The target is a VRR-NUC domain protein from Bacillota.

Target sequence: MPRVKESEIEARLVRGVKALGGVAYKFVSPGNVGVPDRVVVLPGGRVIFVELKAEGGRLSPMQRQQLARLRRLGADACEVKSETGVARFLEECCNRLEGGDAQ

Starting nanobody, numbered sequentially rather than by an antibody scheme: QLQLQESGPGLVKPSETLSLTCTVSGGRINRIVFTWGWIRQPPGKGLEWIGHIGHDGSTNYNPSLENRVTISVDTSKNQFSLKLSSVTAADTAVYYCARGLSFDDDPLRYDYRGQGTLVTVSS

In silico complex, binder last:
């Protein structure tokens, strides 16, 4: 497998979300270590927090804690790892969009 | 789980048409972010891109093959197909169907690929 940098994985996520009519904003929360890299907003208003990792990358303890916190609060939050992870994420986004009012 | 399975005759006579079908399971074929392609690997050589088809039916073919290639999709069966006309021994190869991202510029980059099927062109 060719080595793919995390920045390229992130760019693919951004392009794929845009192709679906959504946006993947860079998420920054000063003073809060380990927040997810991106906030994805899909048509219909669904919001997903996404932590991106290159192949072989691992969540830091703070990243893991932030994802867990967001999920406990009821938010959609996930790790998207490698090119394969981006494709799976985009496929799930398609499932949500094709369901129309899938809640 | 997404799976891609090639099917078709393993032996084709010269001057005839090679015809393969890729059956897609565990995912839908008609999605804007994906493109569906055929690639092949002749014995002892590298991978060669044949062509791909997008969600809207638009096709892109390798210029060296485009006069002989037709790729089509059947959304009702969740399948896409390859027809390669006027085959010769040079078309003997392992043929793979594959899925890639529609916005990817590299025609050989894909996230899923079938197991491959050997097609031999011989009298």
């Amino acid at each position: 497998m060719p080595r793919v940098k995390e920045s390229e994985i992130e760019a693919r996520l951004v392009r794929g979300v845009k192709a679906l009519g959504g946006v993947a904003y860079k998420f920054v929360s000063p003073g809060n270590v380990g927040v997810p890299d991106r906030v994805v907003v899909l048509p219909g208003g669904r919001v997903i927090f996404v932590e991106l990792k290159a192949e072989g990358g691992r969540l830091s303890p703070m990243q893991r804690q932030q994802l867990a916190r967001l999920r406990r609060l009821g938010a959609d939050a996930c790790e998207v790892k490698s090119e394969t992870g981006v494709a799976r994420f985009l496929e799930e986004c398609c499932n949500r969009l094709e369901g129309g009012d899938a809640q | 789980q997404l799976q891609l399975q090639e099917s078709g005759p393993g032996l084709v006579k010269p001057s005839e048409t090679l015809s393969l079908t890729c059956t897609v399971s565990g995912g839908r074929i008609n999605r804007i972010v994906f493109t569906w392609g055929w690639i092949r690997q002749p014995p002892g050589k590298g991978l060669e891109w044949i062509g791909h088809i997008g969600h809207d039916g638009s096709t892109n073919y390798n210029p060296s093959l485009e006069n002989r290639v037709t790729i089509s999709v059947d959304t009702s069966k969740n399948q896409f197909s390859l027809k390669l006309s006027s085959v010769t021994a040079a078309d003997t190869a392992v043929y793979y169907c594959a899925r890639g991202l529609s916005f990817d510029d590299d025609p050989l980059r894909y996230d899923y690929r079938g197991q491959g099927t050997l097609v031999t062109v011989s009298s």

All structures and binding effects described here are computed predictions; none has been measured.

## Design 1: Asp104 to Trp

What happens when Asp104, in the binder's CDR3 loop, becomes a bulky Trp?

Prediction: The mutation is strongly deleterious. Asp104 forms a salt bridge with the target's Arg12, which uncharged Trp cannot do. Lost charge or added bulk may be responsible, but the variant cannot be placed reliably on the target, so its contacts are unknown. The starting design remains the incumbent, the best so far.

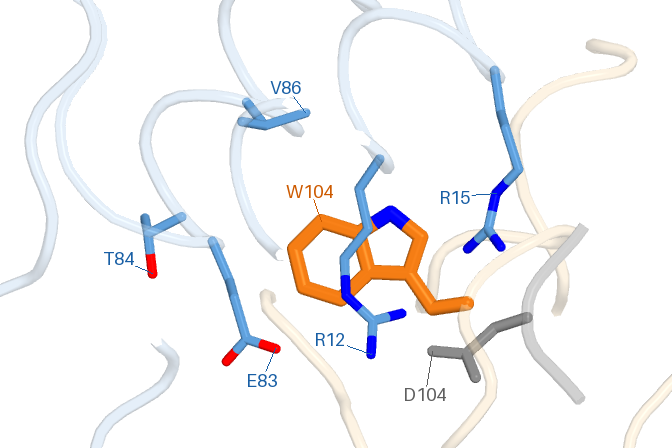
Asp104 to Trp, with the old side chain in gray, the new one in orange, and target residues including Arg12, Arg15 and Glu83 in blue. The close-ups each come from a single predicted structure, whose polar contacts are dashed; the text counts only contacts that most of the models share.

## Design 2: Leu101 to Phe

How does the binder fare with aromatic Phe in place of Leu101 in CDR3?

Prediction: Affinity is higher. Leu touches only the target's Ala87, whereas Phe also reaches Arg12, Val86 and Leu90. The broader ring probably covers this largely nonpolar helical patch more fully. Elsewhere, binder Arg28 gains a backbone hydrogen bond to target Glu91, while binder Arg109 and Asp111 lose some packing. This design becomes the incumbent.

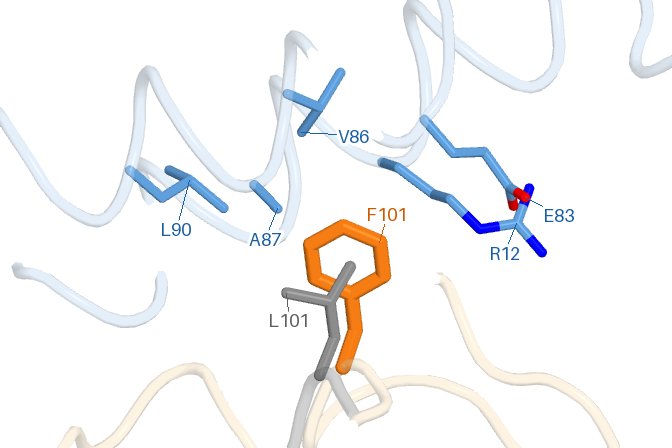
Leu101 to Phe, with target residues Arg12, Val86, Ala87 and Leu90.

## Design 3: Thr35 to Ile

Does it matter if Thr35 in the binder's CDR1 becomes nonpolar Ile?

Prediction: The change is about neutral. Neither side chain keeps a lasting contact with the target, which may be why. A new salt bridge between binder Arg109 and target Glu8 brings no evident advantage, and Thr35 stays.

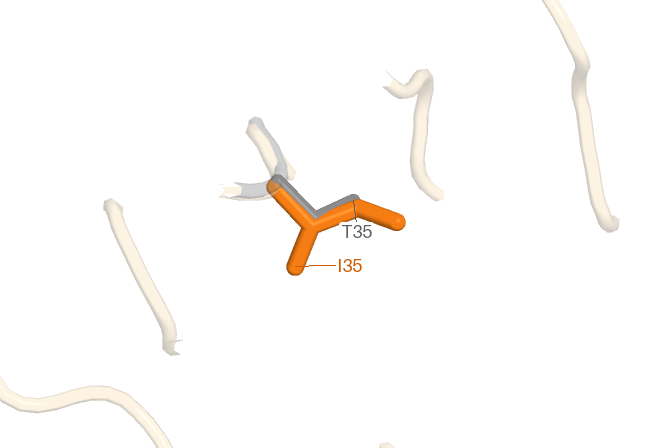
Thr35 to Ile, with no target residue near enough to draw.

## Design 4: Arg31 to Ser

What follows from replacing the binder's Arg31, in CDR1, with a small Ser?

Prediction: Affinity is much lower. Arg31 forms salt bridges with the target's Glu91 and Glu98, lies against Cys94 and hydrogen-bonds to Asn95. Ser only grazes Cys94, and apparently lacks the length and charge to engage this acidic helix face. The incumbent stands.

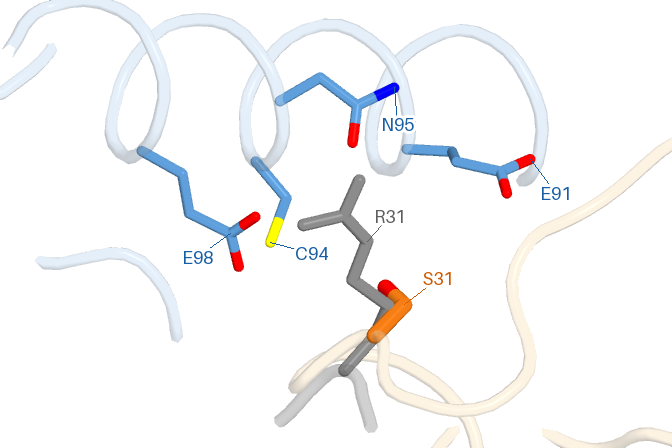
Arg31 to Ser, beside target residues Glu91, Cys94, Asn95 and Glu98.

## Design 5: Phe101 to Tyr

What does adding a hydroxyl do, turning the binder's Phe101 into Tyr?

Prediction: It is highly deleterious. Tyr still touches the target's Arg12 and Ala87 and adds a hydrogen bond to the Glu83 backbone, but loses Val86 and Leu90. The binder's Arg28 and Arg31 also lose their bonds to target Glu91, and its Val33 leaves target Leu90. Accommodating the polar hydroxyl may shift the ring off the nonpolar patch and disturb CDR1. Phe101 is kept.

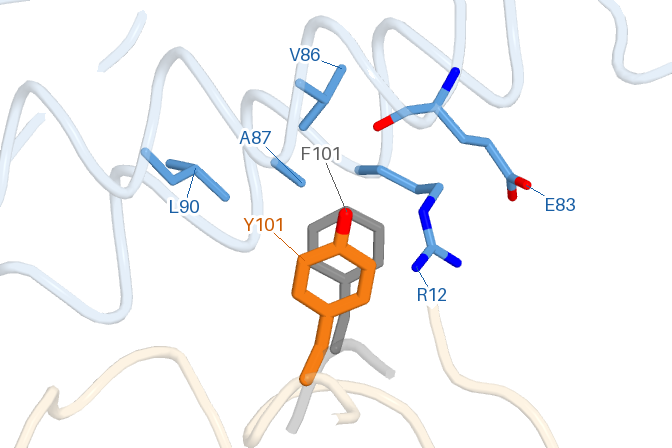
Phe101 to Tyr, with target residues Arg12, Glu83, Val86, Ala87 and Leu90.

## Design 6: Val33 to Tyr

How does the binder respond when Val33 in CDR1 grows into Tyr?

Prediction: Affinity is far lower. Val33 rests against the target's Leu20 and Leu90, a hydrophobic contact that may leave too little room for a large ring. That remains a guess, because the Tyr variant yields no trustworthy bound structure. Val33 stays.

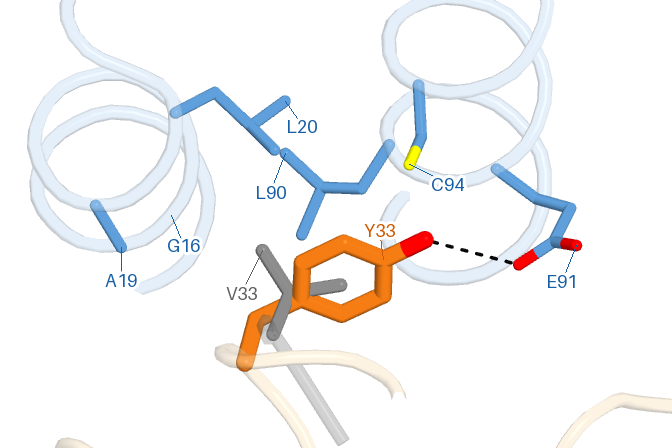
Val33 to Tyr, near target residues Ala19, Leu20, Leu90 and Cys94.

## Design 7: Val33 to Glu

And what if the same Val33 becomes a negatively charged Glu?

Prediction: This mutation is also strongly deleterious, and the binder's placement is again uncertain. A carboxylate against the target's two leucines would probably shed water without finding a partner. Together, the two variants suggest a need for a compact, nonpolar side chain. The incumbent is unchanged.

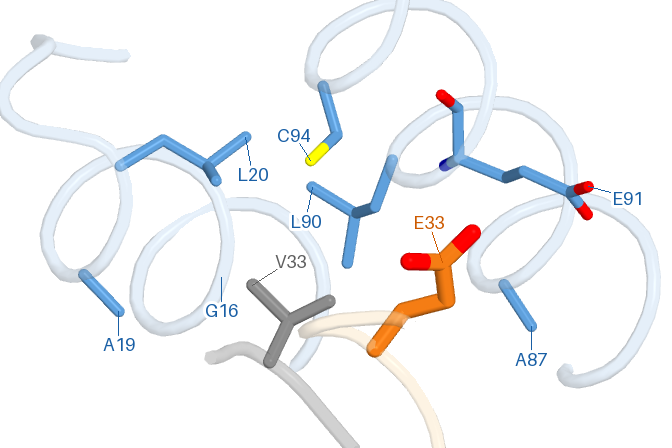
Val33 to Glu, near target residues Leu20, Leu90 and Glu91.

## Design 8: Arg31 to Tyr

What is the effect of exchanging the binder's Arg31 for Tyr?

Prediction: Affinity is lower. Tyr preserves the contact with the target's Cys94 and the hydrogen bond to Asn95, but not the salt bridges to Glu91 and Glu98. Binder Arg28 loses its backbone hydrogen bond too. The penalty is milder than with Ser, suggesting that reach and positive charge both contribute. Arg31 is retained.

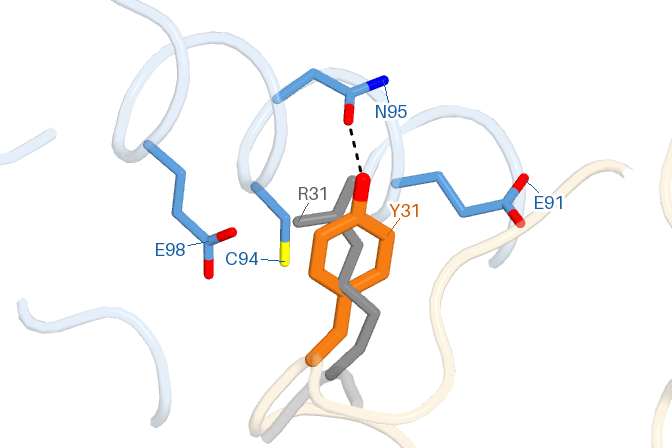
Arg31 to Tyr, with target residues Glu91, Cys94, Asn95 and Glu98.

## Design 9: Arg109 to Trp

What changes when Trp replaces Arg109 in the binder's CDR3?

Prediction: Affinity is about the same. Arg109 pairs with the target's Glu83 but sits near the like charge of its Arg12. Trp removes both attraction and repulsion, and instead lies against target Met1, Arg12 and Glu83. These gains and losses plausibly cancel, and the incumbent keeps Arg109.

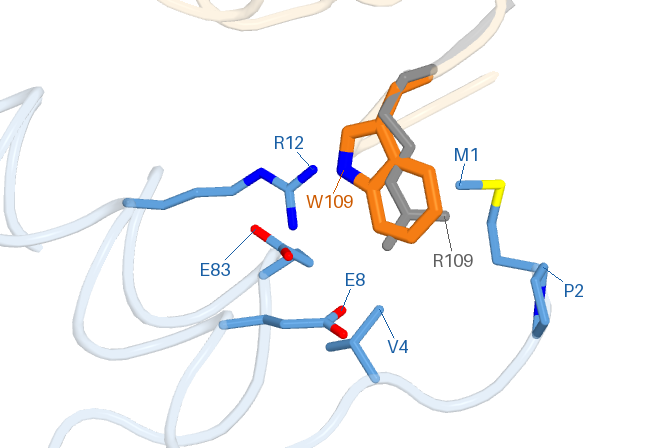
Arg109 to Trp, with target residues including Met1, Glu8, Arg12 and Glu83.

## Design 10: Arg28 to Ser

How does changing Arg28 to Ser, in the binder's CDR1, turn out?

Prediction: The mutation is deleterious. Arg28 makes a salt bridge with the target's Glu98 and a backbone hydrogen bond with Glu91, while Ser merely brushes Glu91. Binder Val33 and Phe101 also lose touch with target Leu90 and Val86, respectively. New contacts from binder Arg109 seem insufficient to compensate, and Arg28 stays.

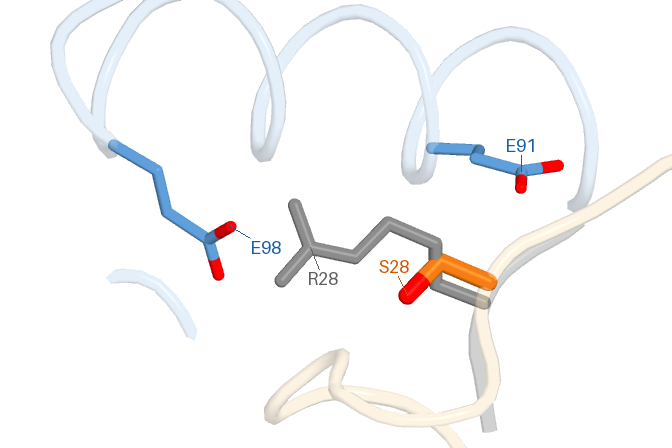
Arg28 to Ser, beside target residues Glu91 and Glu98.

## Design 11: Leu108 to Gly

What happens if the binder's Leu108, in CDR3, is reduced to Gly?

Prediction: The change is beneficial. The contacts do not explain it: neither residue steadily touches the target, and binder Arg99 loses its salt bridge to target Glu91. Gly allows backbone angles that Leu disfavors, so the loop may settle more easily, though this is speculation. The new incumbent carries Phe101 and Gly108.

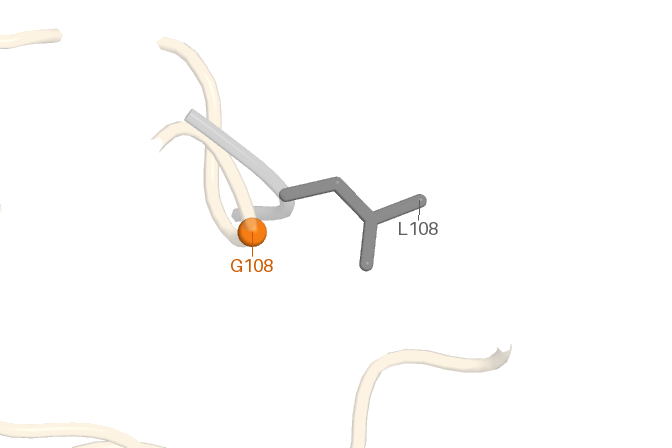
Leu108 to Gly, with no target residue close enough to appear.

## Design 12: Phe34 to Ser

What comes of swapping Phe34 in the binder's CDR1 for Ser?

Prediction: Affinity is much lower. Phe34 leans on the target's Ala87 and Glu91, a surface that small, polar Ser probably cannot cover. No dependable bound arrangement emerges for the variant, so its contacts cannot be read. Phe34 remains.

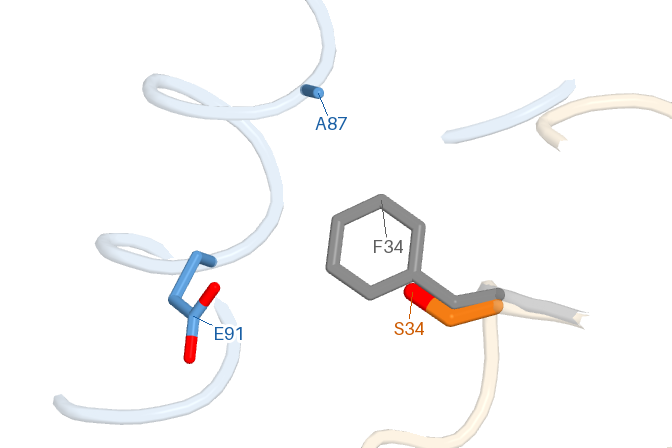
Phe34 to Ser, with the variant overlaid on the earlier design's pose beside target residues Ala87 and Glu91.

## Design 13: Arg31 to Ser

With Gly108 now in the binder, how does Arg31 to Ser fare?

Prediction: It is again strongly deleterious. The salt bridges and the hydrogen bond to target Asn95 disappear, leaving only a faint touch on target Cys94. Binder Ile32 gains contact with target Leu20, apparently too little to offset the loss. The incumbent holds.

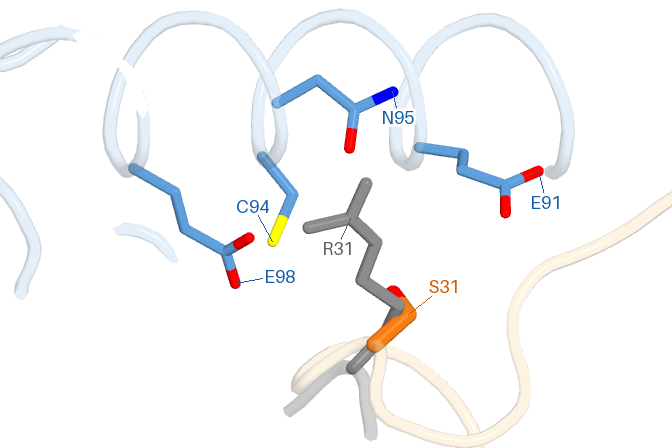
Arg31 to Ser, shown with target residues Glu91, Cys94, Asn95 and Glu98.

## Design 14: Arg109 to Ile

What does a branched, nonpolar Ile do in place of the binder's Arg109?

Prediction: Affinity is lower. Ile gives up the salt bridge to the target's Glu83 and hardly reaches Arg12. Since uncharged Trp is tolerated here, the likely requirement is a side chain long enough to engage the target, through either charge or packing. Arg109 is kept.

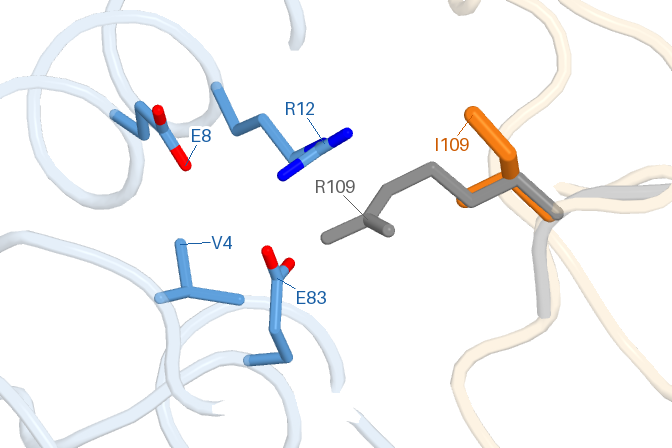
Arg109 to Ile, with target residues Val4, Glu8, Arg12 and Glu83.

## Design 15: Phe101 to Leu

What if the binder's Phe101 returns to Leu in the present incumbent?

Prediction: The reversal is highly deleterious. Leu retains the target's Ala87 but loses Arg12, Val86 and Leu90, and the binder's Arg28 and Val33 lose contacts too. Binder Arg99 and Asp111 regain target Glu91 and Ala87, respectively, yet this does not appear to make up for the ring. Phe101 stays.

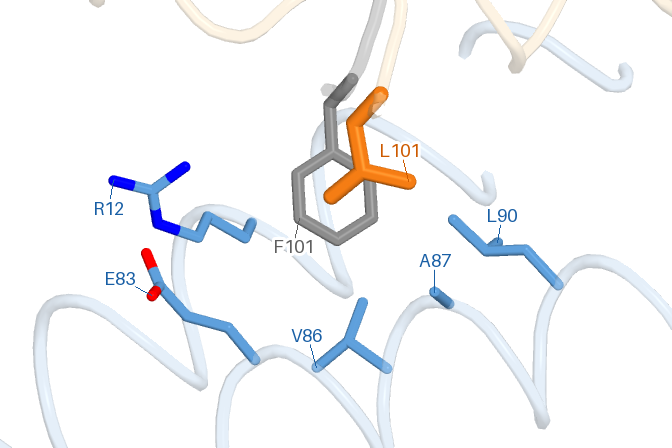
Phe101 to Leu, with target residues Arg12, Val86, Ala87 and Leu90.

## Design 16: Asp111 to His

How does the binder do when Asp111 in CDR3 becomes His?

Prediction: Affinity is higher. Asp111 lies against the target's Glu83, whereas His touches both Glu83 and Ala87. The salt bridge between binder Arg99 and target Glu91 also returns. A mostly neutral ring probably suits this acidic neighborhood better than another carboxylate, while offering more surface for packing. His111 is carried forward.

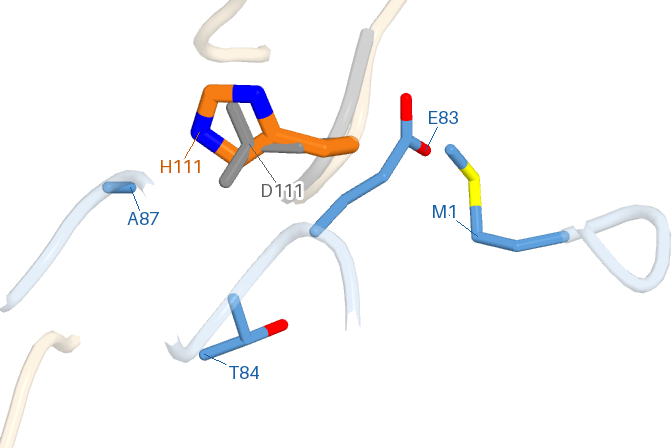
Asp111 to His, with target residues Met1, Glu83, Thr84 and Ala87.

## What the predictions favor

The best design combines Leu101 to Phe, Leu108 to Gly and Asp111 to His. Its predicted affinity is far higher than that of the starting nanobody, and its interface is modelled with confidence.

Final sequence: QLQLQESGPGLVKPSETLSLTCTVSGGRINRIVFTWGWIRQPPGKGLEWIGHIGHDGSTNYNPSLENRVTISVDTSKNQFSLKLSSVTAADTAVYYCARGFSFDDDPGRYHYRGQGTLVTVSS

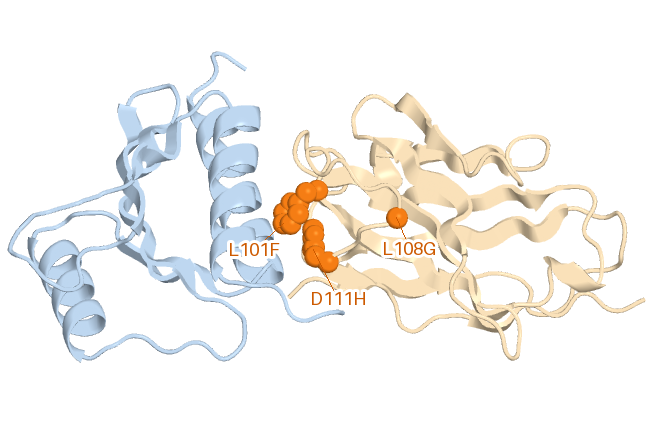
The whole final complex, with the target in pale blue, the binder in pale orange and the side chains that differ from the start as orange spheres.

The predictions favor a nonpolar center laid across the target's helices. The binder's Phe101 covers target Val86, Ala87 and Leu90, its compact Val33 meets target Leu20 and Leu90, and its Phe34 rests on target Ala87 and Glu91. Binder Phe103, never varied, extends this surface toward target Arg12, Arg15 and Gly16.

Around that center, they favor complementary charges. The binder's Arg28, Arg31 and Arg99 face the acidic patch of target Glu91 and Glu98, with Arg31 especially sensitive to replacement. Binder Asp104 pairs with target Arg12, and the untested Asp105 with target Arg15. Near target Glu83, the binder does better with His than Asp at 111, and with Arg or Trp than Ile at 109. Gly is preferred to Leu at 108 despite making no steady contact.

The binder changes to avoid, on these predictions, are a hydroxyl or a smaller side chain at 101, bulk or charge at 33, trimming 28, 31 or 34 to Ser, and trading the charge at 31 or 104 for an aromatic ring.